# Mutations in an antibody Fv directed at a bacterial hydrolase

The starting design was an antibody Fv modelled against a bacterial hydrolase, with its heavy chain lying across a target helix and its light chain meeting neighbouring loops. Every structure and outcome here was computed, and none was measured.

Target sequence: MKPNRVIYVDVDDTLIRTAGRKQIPMPASADYVRRMHSEGNQLYCWSRGGSEYARGVCESLGIADCFVAFLPKPDVLLDDRGSDVLDYCEVILPGNASNH

Starting design: VH: EVQLQESGPSLVKPSQTLSLTCSVTGDSDFLPFWSWIRKFPGNKLEYMGYILYSGKTRYHPSLKSRISITRDTSKNQHYLQLSSVTTEDTATYYCANLYQGYWGEGTLVTVSA VL: DIVLTQSPATLSVTPGDSVSLSCRASQSVRHNLHWYQQKSHESPRLLIKYTSELESGIPSRFSGSGSGTDFTLSINSVETEDFGMYFCQQSNNFPTTFGGGTKLEIK

Co-folded model of the target and the binder:
């Protein structure tokens, strides 16, 4: 059975870490993206830095083609669930990416 | 630490192509956006465009017909070409990675007959 | 292009004074507003990213605030090494744009 989930992936401290002024790729997260894509899931990348930033980072990591779209993170969320919107999704920390 | 250095001619004649090199040294780990910015007399800054490590580019719309940014990853260099220059292209040219706050020292290019 | 308007153009102060520099955007840039310092004959130095996040190695006397179209860089108790040019930069819309700058000079 093919997965057909919608997966949102963050950029900073998820696909890359910042240590001082240095950006460091996080290979376990990139491998998760490639695997989820190959399994037939729909992936979206989002960042507070915006869609241009998210796309550029993913292009340079060689994983941009895994994503349906690149989005800014919201400033306002109009949703009838309020703060409970995450109750409808699995939340995975980057350190656990290889276990999923 | 990453260091960026611009190089190229300081004087270019009108209608010619301005060509600059950015050389990157030091710890040049993952830096996705390689940009060119110029500062005109009077301190106005203009973002010219970028090249990604993947080779994809995006240019300021006003420069799109005249600008080319390319790279040679084996030399850890990227290049700016600006064709059909006029005296209005006289500026100090910087290479930069804006998201990390890395800027080169800048190089003044004067366009004069 | 998003226009960033900085004020005042020049700010003359004595070391120890506290100051605020303004940057206004022609349309909302949300929180994607950054601040730089540039001293004569030097490269620009990133001070604050994303409105209020102090860059590594920047003294805590620098702070940033604002959102949308109105942004402020504050320097608490100016030191002699702080004199120079300050400019804002937005990364919300391509192309990124820069303010015209505020010159901080000794009185």
């Amino acid at each position: 059975m093919k997965p057909n989930r919608v997966i949102y992936v963050d950029v900073d401290d998820t696909l890359i870490r910042t240590a001082g002024r240095k950006q460091i790729p996080m290979p376990a997260s990139a491998d998760y993206v490639r695997r989820m894509h190959s399994e037939g899931n729909q992936l979206y990348c989002w960042s507070r830095g915006g869609s241009e930033y998210a796309r550029g980072v993913c292009e340079s990591l060689g994983i941009a083609d895994c994503f349906v779209a690149f989005l800014p993170k919201p400033d306002v969320l109009l949703d009838d669930r309020g703060s409970d919107v995450l109750d409808y999704c699995e939340v995975i920390l980057p350190g656990n990416a290889s276990n999923h | 630490e990453v260091q960026l250095q611009e190089s190229g001619p300081s004087l270019v004649k009108p209608s010619q192509t301005l060509s600059l090199t950015c050389s990157v040294t030091g710890d040049s780990d993952f830096l996705p956006f390689w940009s060119w910015i110029r500062k005109f007399p009077g301190n106005k800054l203009e973002y010219m465009g970028y090249i990604l490590y993947s080779g994809k580019t995006r240019y300021h719309p006003s420069l799109k017909s005249r600008i080319s940014i390319t790279r040679d990853t084996s030399k850890n260099q990227h290049y700016l070409q600006l064709s059909s220059v006029t005296t209005e292209d006289t500026a100090t040219y910087y290479c930069a990675n804006l998201y990390q706050g890395y800027w080169g020292e800048g190089t003044l290019v004067t366009v004069s007959a | 292009d998003i226009v960033l308007t900085q004020s005042p153009a020049t700010l003359s102060v004595t070391p120890g004074d506290s100051v605020s520099l303004s940057c206004r955007a022609s349309q909302s840039v949300r929180h994607n507003l950054h601040w730089y310092q540039q001293k004569s004959h030097e490269s620009p130095r990133l001070l604050i990213k994303y409105t209020s996040e102090l860059e590594s190695g920047i003294p805590s006397r620098f702070s940033g605030s604002g959102s949308g179209t109105d942004f402020t860089l504050s320097i608490n108790s100016v030191e002699t090494e702080d004199f120079g040019m300050y400019f804002c930069q937005q990364s919300n819309n391509f192309p990124t744009t820069f303010g015209g700058g505020t010159k901080l000079e000794i009185k």

Residues are numbered sequentially along each chain, not by an antibody scheme. Heavy-chain Phe30, Pro32 and Phe33 of CDR-H1 packed against the helix, with Phe30 also reaching target Ile16 and Pro25. In CDR-H2, heavy-chain Tyr50 and Arg58 engaged target Glu52, while Lys56 paired with target Glu59. CDR-H3 met target Arg21, Gln23 and Tyr53. Light-chain Arg30 and Glu53 formed salt bridges with target Asp75 and Arg48, respectively.

Each round added mutations to the working design, the best found up to that point.

## Round 1: heavy-chain F33D and L52H

With F33D and L52H, affinity was predicted to fall sharply, and both were discarded. Heavy-chain Phe33 had packed against target Tyr53 and Gly56, and Leu52 against target Gly56 and Glu59. The mutant could not be placed reliably, perhaps because charged and polar groups suited this largely nonpolar patch poorly.

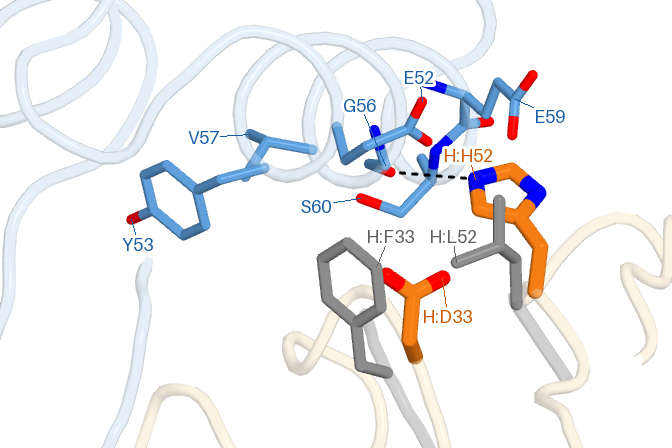
Heavy-chain F33D and L52H near target Tyr53, Gly56 and Glu59, with old side chains gray, new ones orange and target residues blue. Throughout, dashed lines are the polar contacts of just the one model drawn; the description keeps to bonds found in a majority of the models.

## Round 2: heavy-chain F33L and S54T

With F33L and S54T in place, the modelled hold on the target was far weaker, and neither was kept. Again no dependable pose emerged. Heavy-chain Ser54 had only grazed target Glu59 and Ser60, making loss of the Phe33 ring the likelier cause, even though leucine is also hydrophobic.

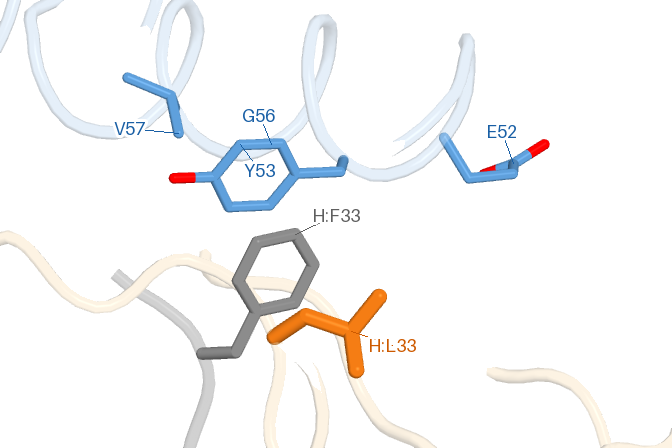
Heavy-chain F33L beside target Glu52, Tyr53, Gly56 and Val57.

## Round 3: heavy-chain Y53L and light-chain N32L

Relative to the working design, Y53L with N32L was predicted to bind better, and both were carried forward. Heavy-chain Leu53 packed on target Ser60 as tyrosine had, and added a backbone hydrogen bond to it. In CDR-L1, light-chain Leu32 settled against target Gly49, which asparagine had only brushed. Neighbouring light-chain His31 gained packing on target Arg48 and a hydrogen bond to its backbone. Either leucine could have supplied the benefit.

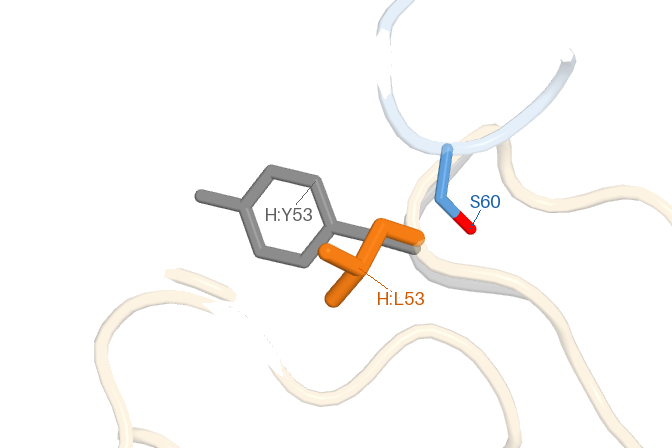
Heavy-chain Y53L beside target Ser60.

## Round 4: heavy-chain Y99F and Y102Q

When the binder carried Y99F and Y102Q, its computed affinity held about steady, and the working design stood. Heavy-chain Phe99 still packed on target Tyr53, suggesting that the hydroxyl was dispensable. Heavy-chain Gln102 largely gave up tyrosine's contact with target Arg21, and Gln100 lost a backbone hydrogen bond to that residue, at little apparent net cost.

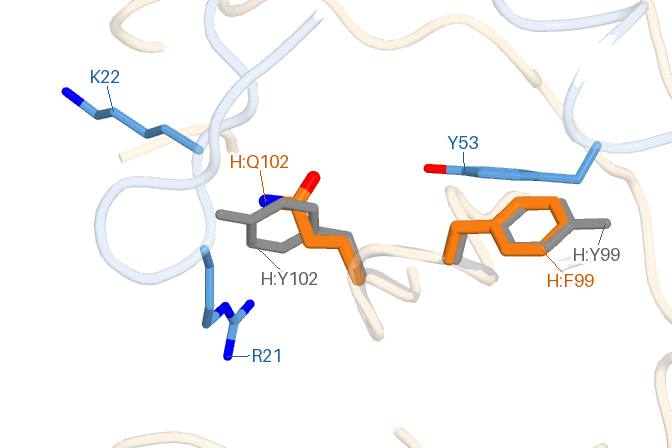
Heavy-chain Y99F and Y102Q with target Arg21, Lys22 and Tyr53.

## Round 5: heavy-chain L53P and S54L

After L53P and S54L, the target was expected to be held about equally tightly, so neither was adopted. Heavy-chain Pro53 still packed on target Ser60 but lost the backbone hydrogen bond, consistent with proline's lack of an amide hydrogen. Heavy-chain position 54 shifted from target Glu59 to Ser60, and Pro32 left target Val57. The new leucine's packing may have offset these losses.

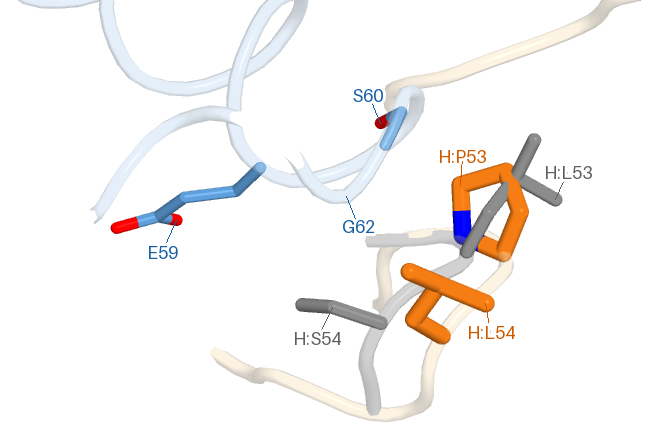
Heavy-chain L53P and S54L near target Glu59, Ser60 and Gly62.

## Round 6: heavy-chain L52V and light-chain N92D

Compared with the working design, L52V with N92D bound better in the model, and both were retained. Heavy-chain Val52 preserved the packing on target Gly56 and Glu59. Heavy-chain Ser54 gained a hydrogen bond to target Glu59, while Gln100 lost one to target Gln23. The shorter valine may have let CDR-H2 sit more snugly on the helix. Light-chain position 92 made no lasting contact before or after, leaving its contribution unknown.

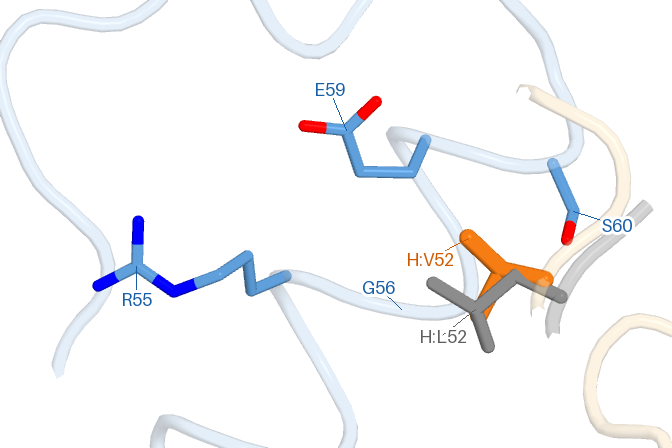
Heavy-chain L52V with target Arg55, Gly56, Glu59 and Ser60.

## Round 7: heavy-chain L53V and Y99S

With L53V and Y99S, predicted affinity dropped steeply, and the pair was rejected. Heavy-chain Val53 kept both of leucine's interactions with target Ser60, but Ser99 scarcely reached target Tyr53. A new hydrogen bond from heavy-chain Tyr102 to the target Arg21 backbone did not compensate. Since phenylalanine had been tolerated at heavy-chain position 99, the missing ring was the likelier problem.

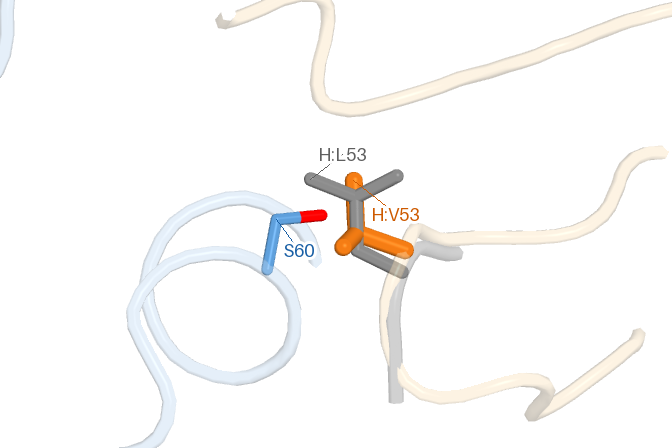
Heavy-chain L53V beside target Ser60.

## Round 8: heavy-chain P32F and K56S

Once P32F and K56S were introduced, the computed grip on the target was much weaker, and both were dropped. Heavy-chain Phe32 kept proline's contacts with target Val57 and Ser60 and spread onto Ile16, Gln23 and Leu61. However, heavy-chain Phe30 lost target Ile16 and Gln23, suggesting that the rings competed for one surface. Heavy-chain Ser56 also forfeited lysine's salt bridge to target Glu59.

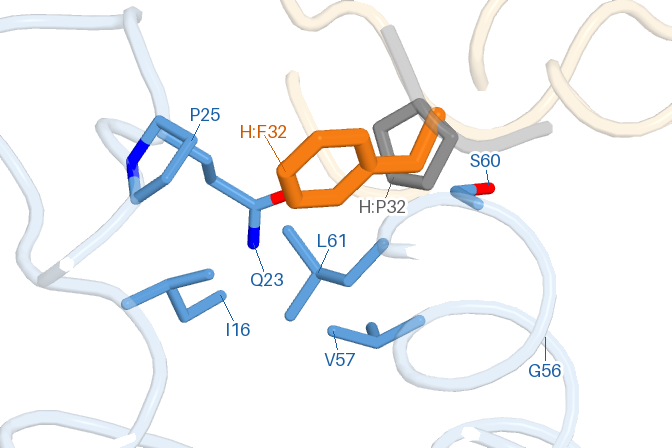
Heavy-chain P32F among target Ile16, Gln23, Pro25, Val57, Ser60 and Leu61.

## Round 9: heavy-chain F33L and L53V

Against the working design, F33L with L53V was predicted to bind far worse, and was set aside. Heavy-chain Leu33 reached target Gly56 but no longer Tyr53, and this time heavy-chain Val53 hardly met target Ser60. Heavy-chain Tyr50 lost target Glu52, Val52 lost target Gly56, and Arg58 came close to the like-charged target Arg55. Despite new contacts elsewhere, the heavy chain appeared to have slipped on the helix.

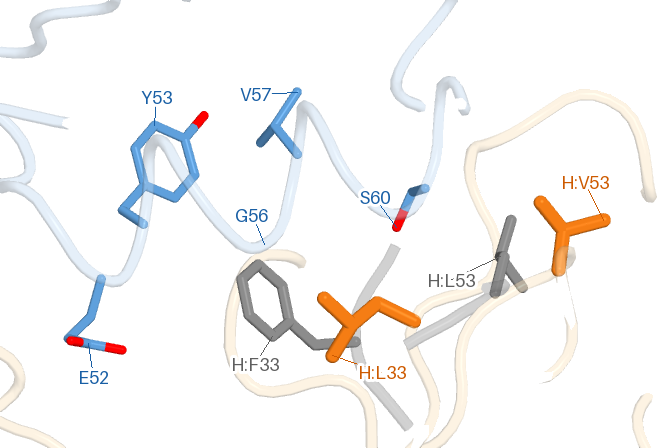
Heavy-chain F33L and L53V near target Tyr53, Gly56 and Ser60.

## Round 10: heavy-chain L53Y and light-chain H31N

When the binder carried L53Y and H31N, its modelled affinity fell markedly, and neither was kept. The restored heavy-chain Tyr53 matched leucine's contacts with target Ser60, although heavy-chain Ser54 lost its hydrogen bond to target Glu59. Light-chain Asn31 lost histidine's hydrogen bond to the target Arg48 backbone and most of its packing, plausibly because the smaller side chain fell short.

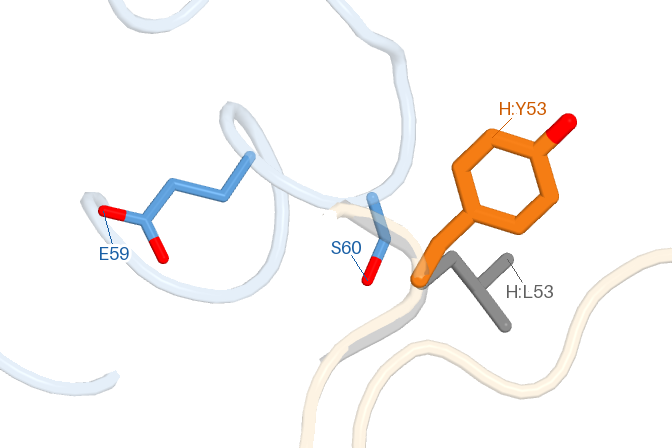
Heavy-chain L53Y with target Glu59 and Ser60.

## Round 11: heavy-chain V52L and L53Y

With V52L and L53Y, the target was predicted to be held more weakly, so the working design stood. These reversions preserved the direct contacts with target Gly56, Glu59 and Ser60, but the hydrogen bond between heavy-chain Ser54 and target Glu59 again disappeared. Because the light chain was unchanged, the result supported heavy-chain Val52 and Leu53 as a pair. It also suggested that H31N had contributed to the larger drop in round 10.

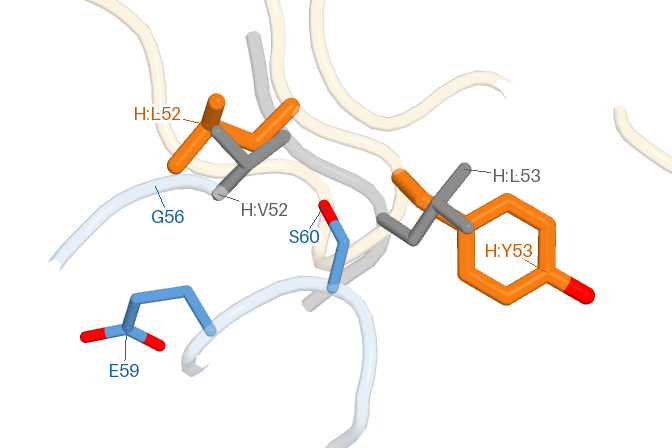
Heavy-chain V52L and L53Y with target Gly56, Glu59 and Ser60.

## Round 12: heavy-chain S28P and L31I

Relative to the working design, S28P with L31I was computed to bind better, and both were carried forward. Neither CDR-H1 position made a stable target contact before or after, but heavy-chain Asp29, between them, gained a salt bridge to target Lys22. Proline and β-branched isoleucine both restrict backbone motion, and may have held the loop in a favorable shape.

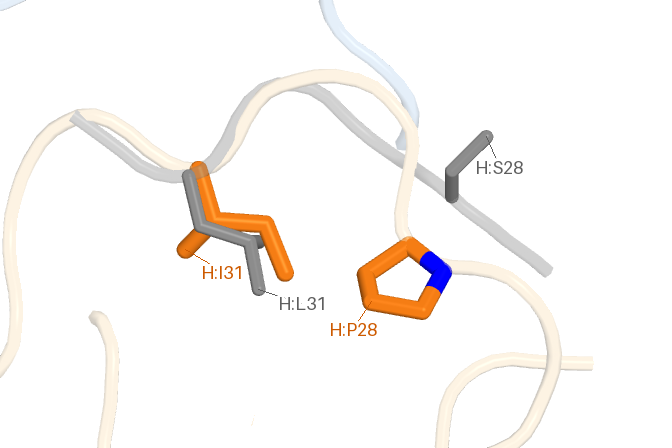
Heavy-chain S28P and L31I, with no target residue close enough to be drawn.

## Round 13: heavy-chain K56S and light-chain L32H

With K56S and L32H, expected affinity declined, and both were discarded. Heavy-chain Ser56 again lost the salt bridge to target Glu59, and Ser54 lost its hydrogen bond there. Light-chain His32 still packed on target Gly49 and hydrogen-bonded to the Arg48 backbone, but light-chain His31 lost its own such bond. The light chain thus largely traded one bond for another, leaving the weakened Glu59 contacts as the likelier cause.

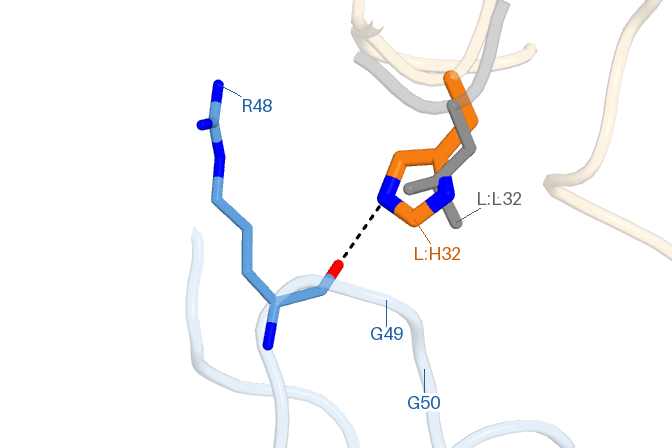
Light-chain L32H with target Arg48, Gly49 and Gly50.

## Round 14: heavy-chain F33W and Y50N

After F33W and Y50N, the predicted hold on the target was far weaker, and the pair was rejected. Heavy-chain Trp33 kept the packing on target Tyr53 and Gly56 and extended to Glu52, whereas Asn50 lost tyrosine's hydrogen bond and packing with target Glu52. Heavy-chain Val52 came off the helix, and Ser54 lost its bond to target Glu59. The bulkier indole may have pushed CDR-H2 away, although removing tyrosine could also have unseated it.

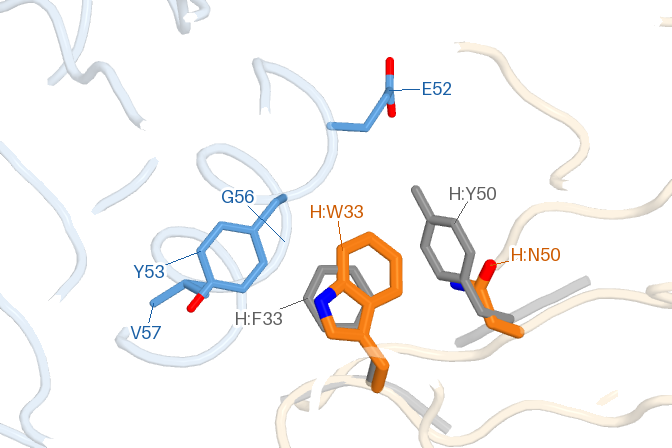
Heavy-chain F33W and Y50N with target Glu52, Tyr53, Gly56 and Val57.

## Round 15: heavy-chain F33V and G101S

Compared with the working design, F33V with G101S bound far worse in the model, and was not adopted. The complex had no trustworthy pose from which to read contacts. Valine was probably too short to span target Tyr53 and Gly56, while serine may have disturbed the backbone hydrogen bond from heavy-chain Gly101 to target Arg21.

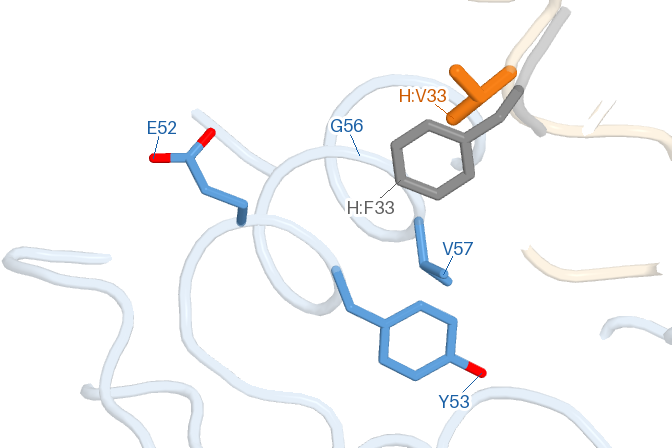
Heavy-chain F33V beside target Glu52, Tyr53, Gly56 and Val57.

## Round 16: heavy-chain Y50F and Y102H

When the binder carried Y50F and Y102H, its predicted affinity fell, and neither was retained. Heavy-chain Phe50 still packed on target Glu52 but lacked the hydroxyl to hydrogen-bond with it. Heavy-chain His102 kept the packing on target Arg21 and added a hydrogen bond to its backbone. The lost bond to the carboxylate was therefore the more plausible explanation.

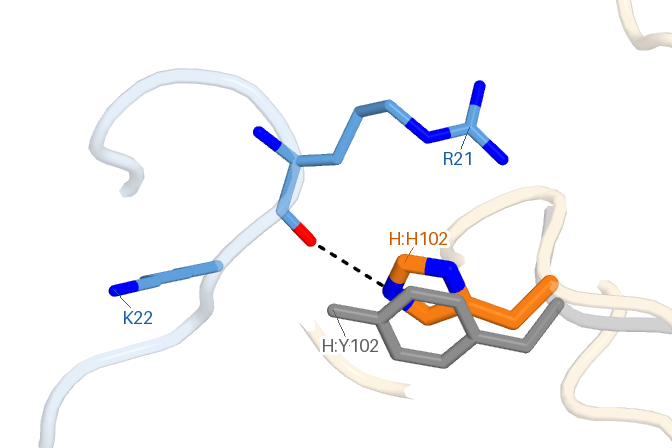
Heavy-chain Y102H with target Arg21 and Lys22.

## Round 17: light-chain Y50R and E53L

With Y50R and E53L in CDR-L2, the target was expected to be held more weakly, and both were dropped. Light-chain Arg50 formed a salt bridge with target Asp12 but abandoned tyrosine's packing on target Arg48 and Gly49. Light-chain Leu53 could not replace glutamate's salt bridge to target Arg48, and heavy-chain Asp29 lost its bridge to target Lys22. The new ion pair apparently did not repay these losses.

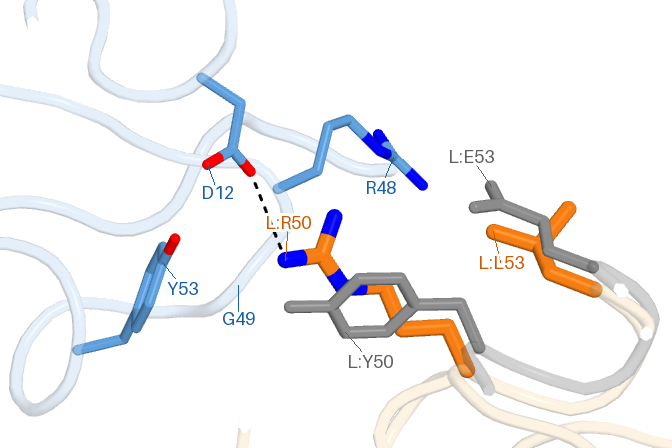
Light-chain Y50R and E53L with target Asp12, Arg48, Gly49 and Tyr53.

## The final design

The best design emerged in round 12 and combined heavy-chain S28P, L31I, L52V and Y53L with light-chain N32L and N92D. It had a confidently modelled interface and was predicted to bind far better than the starting design.

Final design: VH: EVQLQESGPSLVKPSQTLSLTCSVTGDPDFIPFWSWIRKFPGNKLEYMGYIVLSGKTRYHPSLKSRISITRDTSKNQHYLQLSSVTTEDTATYYCANLYQGYWGEGTLVTVSA VL: DIVLTQSPATLSVTPGDSVSLSCRASQSVRHLLHWYQQKSHESPRLLIKYTSELESGIPSRFSGSGSGTDFTLSINSVETEDFGMYFCQQSDNFPTTFGGGTKLEIK

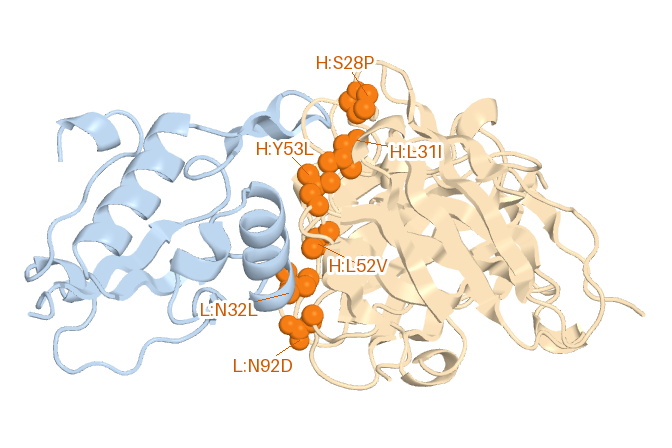
The final complex, with the target pale blue, the binder pale orange and side chains that differ from the start as orange spheres.

## What this target wants from a binder

Mutations were tested only in pairs, so individual preferences remained inferences. On the target helix, the predictions favored heavy-chain Phe33 over target Tyr53 and Gly56, and an aromatic ring at heavy-chain position 99. Every design that replaced Phe33, whether with a smaller or larger residue, was predicted to bind far worse. Heavy-chain Phe30 covered the hydrophobic patch around target Ile16, Pro25 and Leu61, best accompanied by compact Pro32. Heavy-chain Val52 and Leu53 were preferred to the bulkier original pair.

The helix's acidic residues called for hydrogen-bond donors and positive charge: heavy-chain Tyr50 and Arg58 for target Glu52, and heavy-chain Ser54 and Lys56 for target Glu59. Around target Arg48 and Gly49, the predictions favored light-chain His31, Leu32, Tyr50 and acidic Glu53. Heavy-chain Pro28 and Ile31 appeared to help indirectly, supporting Asp29 opposite target Lys22, while heavy-chain position 102 seemed comparatively tolerant.

Overall, the predictions argued against removing the central aromatic rings, crowding heavy-chain Phe30, or giving up established polar partners of target Glu52, Glu59 and Arg48 in exchange for contacts elsewhere.